Antibody recognition of a ref(2)P-like protein

The target was protein ref(2)P-like from Anastrepha ludens, or possibly one domain of it.

Target sequence: MTPLKITFANAIRKLNFYIRNRPQDYECLKQQLDYHLFGRRNLPKCELELYWIDQDSDEIYVLNSDDYIVFQYKCGAEGHLFAVPKAVKNEGKET

Starting antibody Fv, with heavy (HC) and light (LC) chains each numbered sequentially: VH: EVQLVESGGGLIQPGGSLRLSCAASGLTISDDYMHWVRQAPGKGLEWVSVLTYSGYIDYADSVKGRFTISRNNSKNTLYLQMNSLRAEDTAIYYCARLGKGRFDSWGQGTLVTVSS VL: DIQMTQSPSSVSASVGDRVTITCRASQGVDDYLAWYQQKPGKAPQLLIYAADKLQSGVPPRFSGSGSGTDFTLTITSLQPEDFASYYCQQSYGDPPITFGGGTKVEIK

Folding the sequences together gives this model.
């Protein structure tokens, strides 16, 4: 099974952990991040910006399913995603 | 205020099947991180499965492929379908909500005994 | 999986005693550690969350401390209702949430 390293950071906390079974698609990724960050680790629910760092040290954002497919193709066995809260907005939010 | 009530436990032979139910009031199962946790007689607690509001499902390795977690939102009820039961599945099964890194609501449990 | 090792497995104590229970994680769990009390025939009940925060309604004689890998639950003046089993639980690691093996607090 191919793991995925997650680095989460907000103004107060920085967390590093592994998801042992790399999510197969972007929806699964979002569902697992929700559970691992907001369910298990007592973080305030928020929208996340996701990115990875490529061979040229560029930040490459994961905004949709196609971006996640590219990440999976490029990262190989050593996948590492960074997650940060999106800027706070006054948008409708389901809860 | 919150109540979780498990049912469906009983005595079953190895290889049999049971379906556990957890009826909830005071919380909405489809809004939460719902879990099954079990406790073998005289033993400690073991996580079994999770079903989150967003649809994420996972299982302990010991039950993967034999147990299926599900819910019925209109009945506010969580389920655990247990197939191919083994003697080591004998336990009290609790339904529990995980909130903010802890299990803050537990049902009373339902006993499953798997014996020849 | 993150293994949670509790000690002691049991302790005999008298009313009024100070009881200390320890929990060690096989890898760091930050402060994502909870403590539960379980009386015979009952479901576990949450005592401490986030390593050191008291759940609402829990008497102040219970306290938690620690971070990372080493955690402690302390009962400063044991009461008759405190004779029970106690479990730590981590929620930091991957899918298996894991519990300590338990500590039974018995009347001396």
């Amino acid at each position: 099974m191919t793991p995925l390293k997650i680095t989460f950071a907000n103004a107060i906390r920085k967390l590093n952990f592994y998801i042992r079974n790399r999510p197969q698609d972007y929806e699964c990724l979002k569902q697992q991040l929700d559970y691992h960050l907001f369910g298990r680790r007592n973080l305030p629910k928020c929208e996340l910006e996701l990115y990875w760092i490529d061979q040229d040290s560029d930040e490459i954002y994961v905004l949709n399913s196609d971006d996640y497919i590219v990440f999976q193709y490029k990262c190989g066995a050593e996948g590492h995603l960074f997650a940060v809260p999106k800027a706070v907005k006054n948008e409708g939010k389901e809860t | 205020e919150v109540q979780l009530v498990e049912s469906g436990g009983g005595l079953i032979q190895p290889g049999g099947s049971l379906r556990l139910s957890c009826a909830a009031s005071g919380l909405t199962i489809s809004d939460d991180y719902m879990h099954w946790v079990r406790q073998a007689p005289g033993k400690g607690l073991e996580w079994v499965s999770v079903l989150t509001y967003s649809g994420y499902i996972d299982y302990a390795d010991s039950v993967k492929g034999r147990f299926t977690i599900s819910r019925n939102n209109s009945k506010n009820t969580l389920y655990l379908q247990m197939n191919s039961l083994r003697a080591e599945d004998t336990a009290i099964y609790y339904c529990a909500r995980l909130g903010k890194g802890r299990f803050d609501s537990w049902g009373q449990g339902t006993l499953v005994t798997v014996s020849s | 999986d993150i293994q949670m090792t509790q000690s002691p497995s049991s302790v005999s104590a008298s009313v009024g005693d100070r009881v200390t229970i320890t929990c060690r994680a096989s890898q760091g769990v930050d402060d994502y550690l909870a403590w539960y009390q379980q009386k015979p025939g009952k479901a576990p009940q949450l005592l401490i969350y986030a390593a050191d925060k008291l759940q609402s309604g829990v008497p102040p004689r219970f306290s938690g401390s620690g971070s990372g890998t080493d955690f402690t639950l302390t009962i400063t003046s044991l009461q008759p209702e405190d004779f029970a089993s106690y479990y730590c639980q981590q929620s930091y690691g991957d899918p298996p949430i894991t519990f300590g093996g338990g500590t039974k607090v018995e009347i001396k």

All structures and binding effects described here were predicted by computation, and none was measured.

The first variant carried LC Y92D. The original tyrosine hydrogen-bonded to the backbone of target Asn16, and its own backbone bonded to Arg41. The variant ranked better than the starting design and became the reference, the design on which later edits were made and judged. Aspartate gave up Asn16 but kept the backbone bond and added a salt bridge to Arg41, suggesting that charge pairing was worth more here.

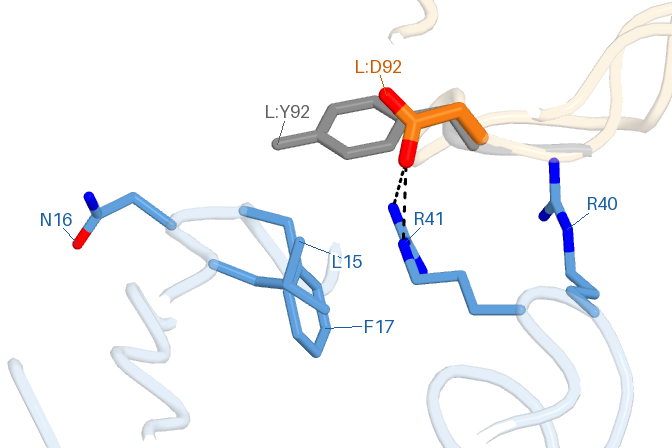
LC Y92D is shown near target Asn16 and Arg41, with the old side chain gray, the new one orange and target residues blue. Here and below, any dashes link polar atoms that lie close in one sampled model; only those that persist from model to model count as bonds in the text.

HC G101A added a methyl group to a glycine that formed a backbone-to-backbone hydrogen bond with target Gly39. It ranked far worse. Alanine kept the bond and touched target Arg41, while a salt bridge between LC Asp1 and target Arg20 disappeared. The methyl may have shifted the fit, though the local contacts did not explain so large a loss.

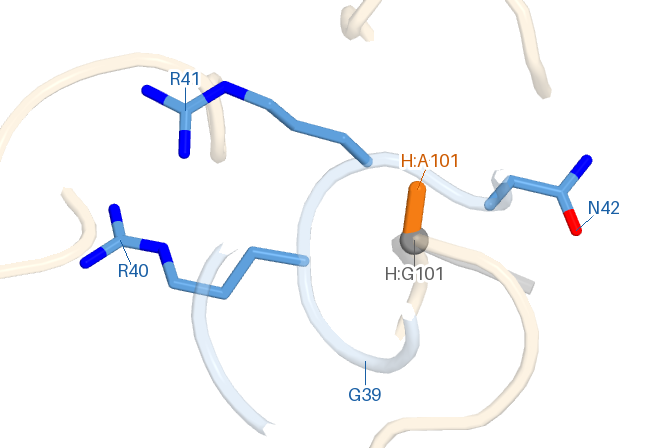
HC G101A is shown with target Gly39, Arg40 and Arg41.

HC Y33M replaced a tyrosine that hydrogen-bonded to target Asp34 and lay against Asp34, Tyr35 and Gly39. This variant ranked far worse, and its complex could not be modelled reliably. Flexible methionine probably could not stand in for a flat ring tipped with a hydrogen-bond donor.

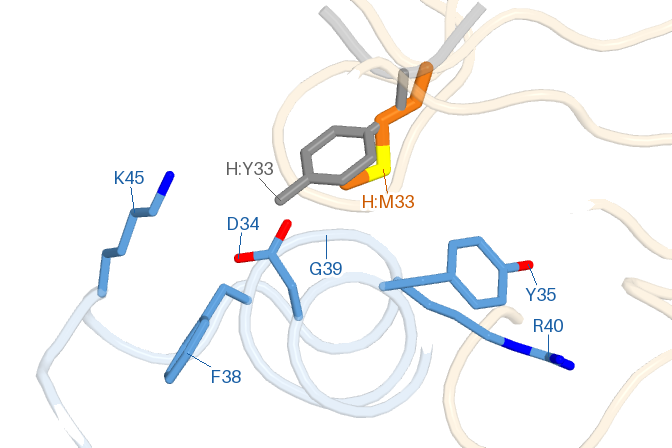
HC Y33M is shown with target Asp34, Tyr35 and Gly39.

HC V50I lengthened a valine that rested against target Tyr35. The result ranked worse. Isoleucine still touched Tyr35, but the hydrogen bond from HC His35 to that residue was lost, perhaps because the extra carbon nudged the ring.

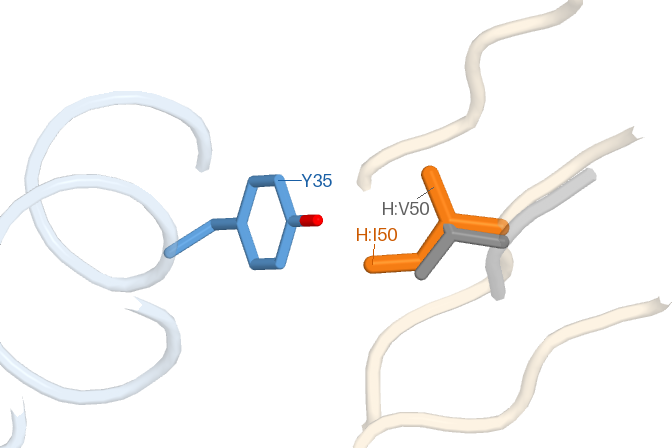
HC V50I is shown beside target Tyr35.

LC P96M changed a proline that only grazed target Arg20 and Arg40. It ranked better and was carried forward. The methionine backbone hydrogen-bonded to Arg40, and LC Pro95 settled against Arg20, although hydrogen bonds from HC His35 to target Tyr35 and from LC Ser91 to the Arg40 backbone were lost. The benefit plausibly came from freeing the loop of proline's constraint.

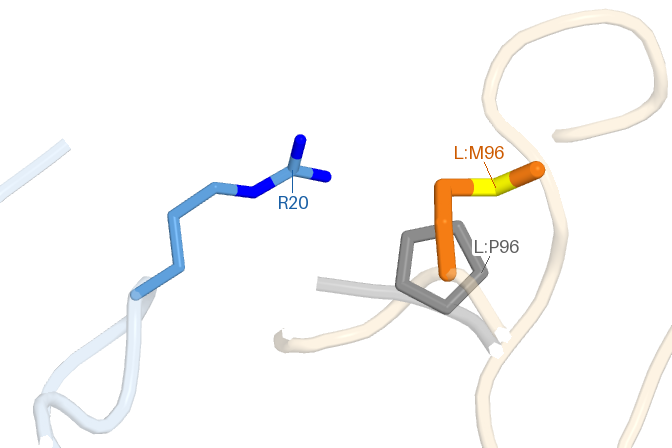
LC P96M is shown near target Arg20.

HC V50R/LC D94V altered both chains. The valine contacted target Tyr35, while the aspartate lay against target Ile19 and His36 and hydrogen-bonded to His36 and the Arg20 backbone. The pair ranked far worse, with no dependable binding arrangement predicted. Either crowding a large charged group against Tyr35 or removing the aspartate's polar bonds could have been responsible.

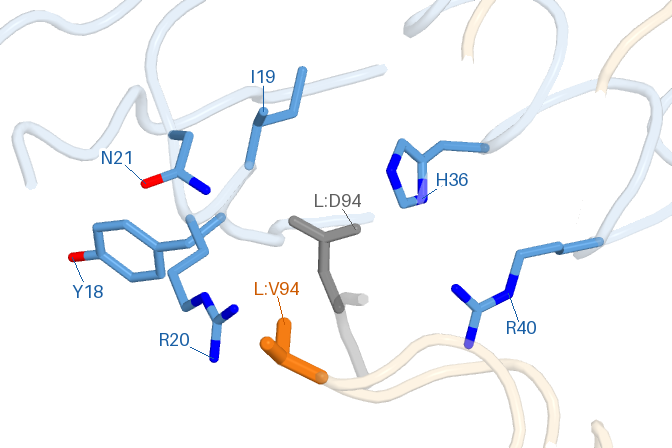
LC D94V is laid onto the earlier design's pose, near target Ile19, Arg20 and His36.

HC G55L placed leucine where glycine made only glancing contact with target Gln31. The variant ranked far worse. Leucine made no more contact than glycine had, so the interface offered no explanation. The loop may require a backbone conformation that glycine adopts more easily.

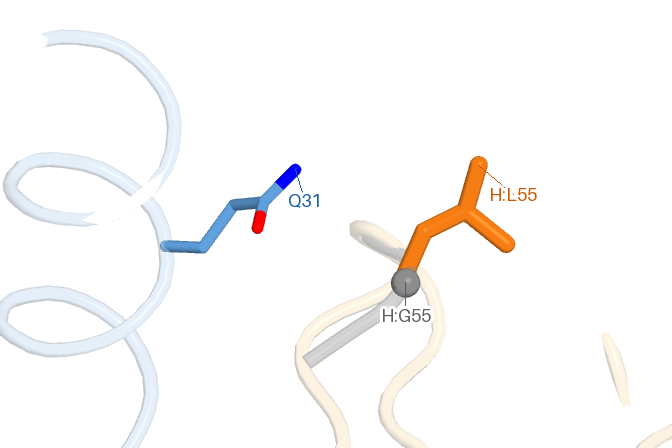
HC G55L is shown near target Gln31.

HC V50Y/LC I97E replaced the valine beside target Tyr35 and an isoleucine that leaned on target Arg40. Together the edits ranked far worse. Glutamate formed a salt bridge with Arg40 and a hydrogen bond with Tyr35, which also touched the new tyrosine and regained its bond to HC His35. However, HC Tyr56 moved from Tyr35 toward target Cys28, HC Leu98 left Arg40, and LC Asp94 lost its packing against target His36. The new polar bonds apparently could not repay the disturbed packing.

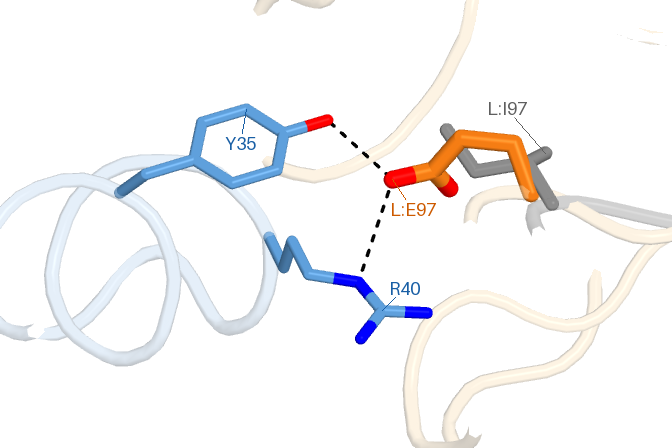
LC I97E is shown with target Tyr35 and Arg40.

LC Y32F/S91N changed a tyrosine lying against target Arg41 and a serine whose backbone hydrogen-bonded to target Arg40. This combination ranked better and became the reference. Phenylalanine kept the Arg41 contact and reached target Leu15, while asparagine both hydrogen-bonded to Arg40 and packed against it. A less polar ring may have suited the leucine, and the amide may have fitted Arg40 more closely, but neither edit was tested alone.

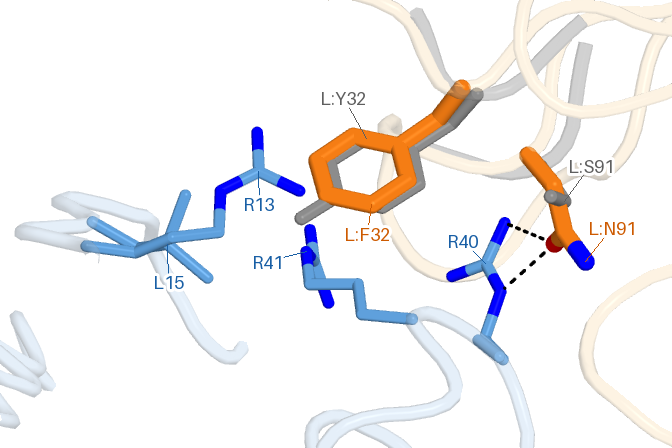
LC Y32F/S91N is shown with target Arg13, Leu15, Arg40 and Arg41.

HC Y33D put an acid in place of the tyrosine that bonded to target Asp34 and covered Tyr35 and Gly39. It ranked far worse. Aspartate retained only the Tyr35 contact, and packing elsewhere around target Tyr35 and Arg40 rearranged. Loss of the ring and its hydroxyl was the likely cost, possibly compounded by repulsion from Asp34.

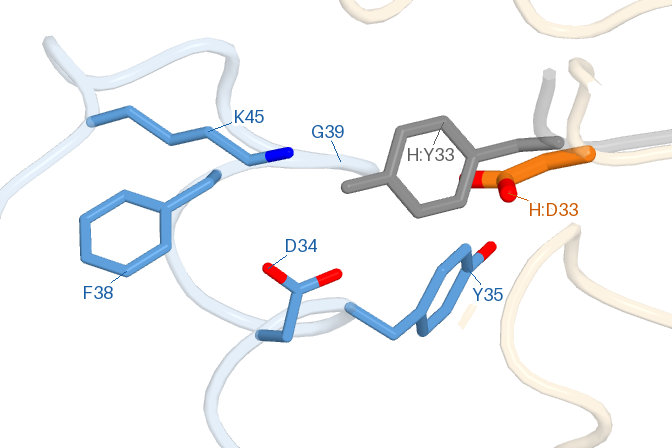
HC Y33D is shown with target Asp34, Tyr35 and Gly39.

HC T52I/LC F32T exchanged a threonine touching target Tyr35 and the phenylalanine touching target Leu15 and Arg41. The variant ranked worse than the reference. Isoleucine kept Tyr35 and, along with nearby HC residues, gained packing against target Gln31, but the new LC threonine reached only Arg41. Losing the aromatic contact with Leu15 may have outweighed those gains, although the two effects could not be separated.

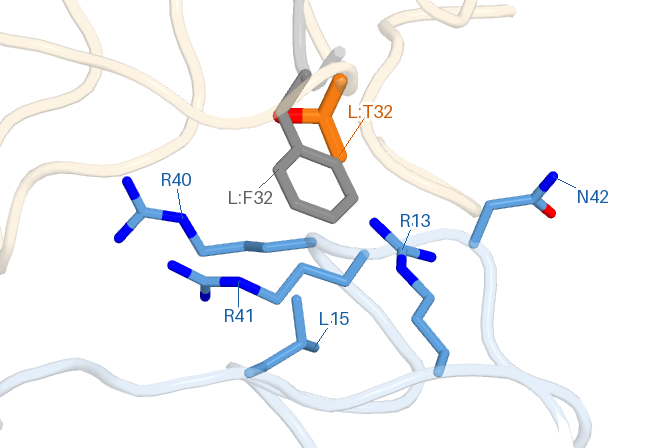
LC F32T is shown with target Arg13, Leu15 and Arg41.

HC Y33R/LC D92S replaced the tyrosine bonded to target Asp34 and the aspartate paired with target Arg41. The ranking was far worse, and no trustworthy model of the complex emerged. Although arginine might in principle have paired with Asp34, the variant removed both a ring and an acid that other results favored.

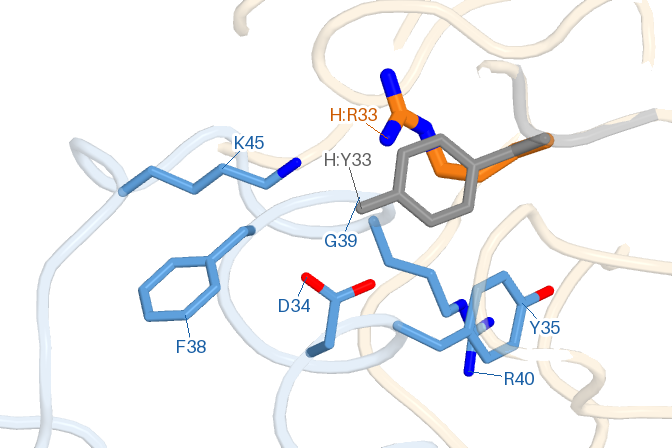
HC Y33R is laid onto the earlier design's pose, near target Asp34, Tyr35 and Gly39.

HC V50I/G55V enlarged the valine against target Tyr35 and the glycine at the fringe of target Gln31. This pair ranked far worse. Both contacts remained much the same, and LC Asp30 gained a salt bridge to target Arg13, so the contacts did not account for the drop. The result agreed with earlier signs that neither position tolerated added bulk.

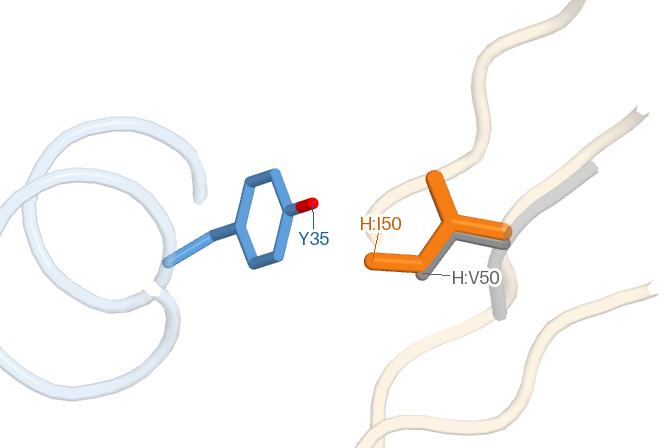
HC V50I is shown next to target Tyr35.

HC V50W introduced an indole ring where valine met target Tyr35. It ranked far worse, and the antibody could not be placed on the target with confidence. Tryptophan probably overfilled a space in which even isoleucine had been unfavorable.

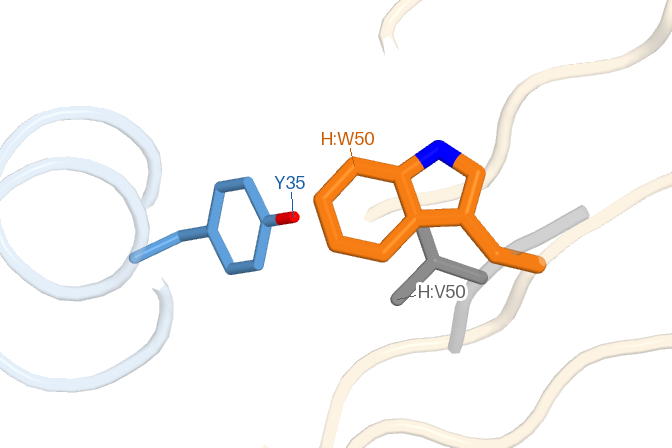
HC V50W is shown beside target Tyr35.

HC Y33V substituted a short, branched side chain for the tyrosine spanning target Asp34, Tyr35 and Gly39. The outcome was a far worse ranking. Valine touched only Tyr35, HC His35 lost contact with that ring, and the backbone bond between HC Gly101 and Gly39 disappeared. The tyrosine thus seemed to support neighboring contacts as well as its own.

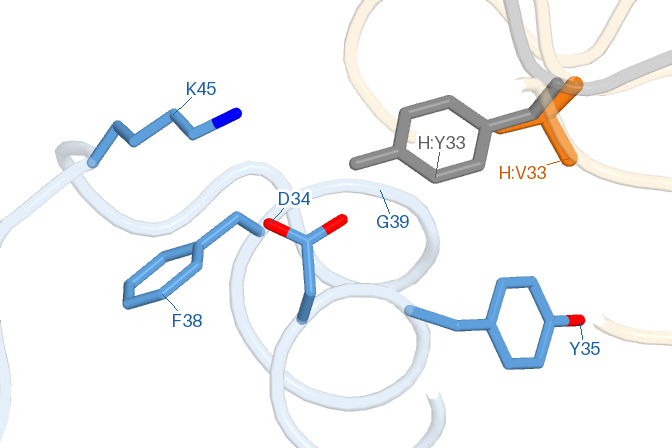
HC Y33V is shown with target Asp34, Tyr35 and Gly39.

LC N91D/D92H moved a negative charge one position along the loop. Asparagine had hydrogen-bonded to and packed against target Arg40, and aspartate had formed a salt bridge with target Arg41. The variant ranked far worse. The new aspartate paired with Arg40, while histidine hydrogen-bonded to Arg41 without a salt bridge. The position of the charge may have mattered, though the contacts did not explain the size of the loss.

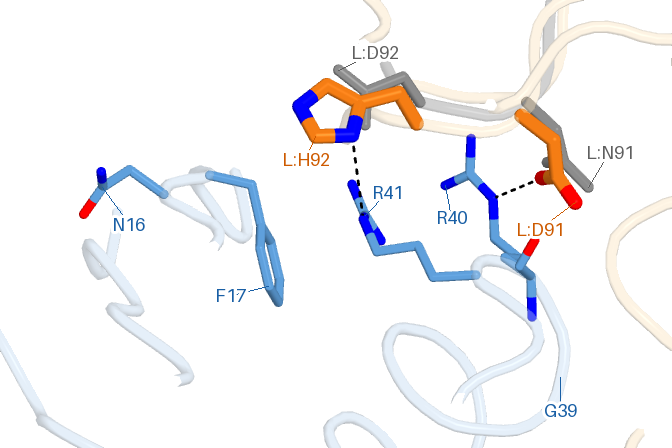
LC N91D/D92H is shown with target Arg40 and Arg41.

The best design overall combined LC Y32F/S91N/Y92D/P96M with an unchanged HC. It ranked far better than the starting design, and its interface was predicted with confidence.

Final sequence: VH: EVQLVESGGGLIQPGGSLRLSCAASGLTISDDYMHWVRQAPGKGLEWVSVLTYSGYIDYADSVKGRFTISRNNSKNTLYLQMNSLRAEDTAIYYCARLGKGRFDSWGQGTLVTVSS VL: DIQMTQSPSSVSASVGDRVTITCRASQGVDDFLAWYQQKPGKAPQLLIYAADKLQSGVPPRFSGSGSGTDFTLTITSLQPEDFASYYCQQNDGDPMITFGGGTKVEIK

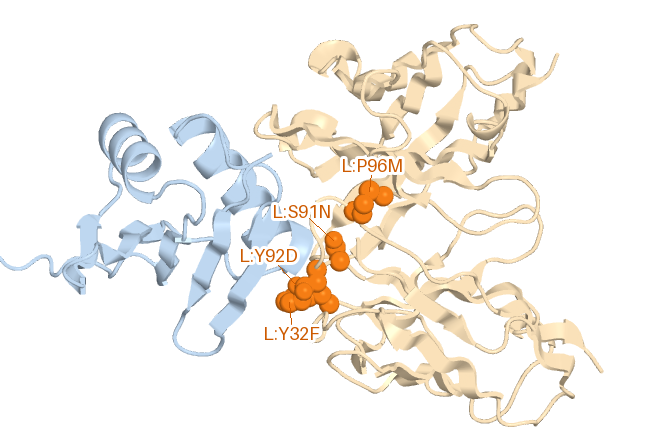
The final complex is shown with the target pale blue, the binder pale orange and the side chains that differ from the start as orange spheres.

The predictions favored a binder whose HC fitted closely around target Asp34, Tyr35 and Gly39. That meant tyrosine at HC 33 for its ring and hydroxyl, a compact valine at HC 50, and glycine at HC 55 and 101. In the LC, they favored an acid at 92 facing target Arg41 and methionine over proline at 96. Phenylalanine at LC 32, against target Leu15 and Arg41, was favored together with a neutral amide at LC 91, against target Arg40. The best design also retained LC Asp94, bonded to target His36 and the Arg20 backbone.

The changes to avoid, by these predictions, were replacing HC Tyr33, enlarging HC Val50 or either glycine, and gaining a salt bridge to target Arg40 at the expense of existing packing or the charge pair with Arg41.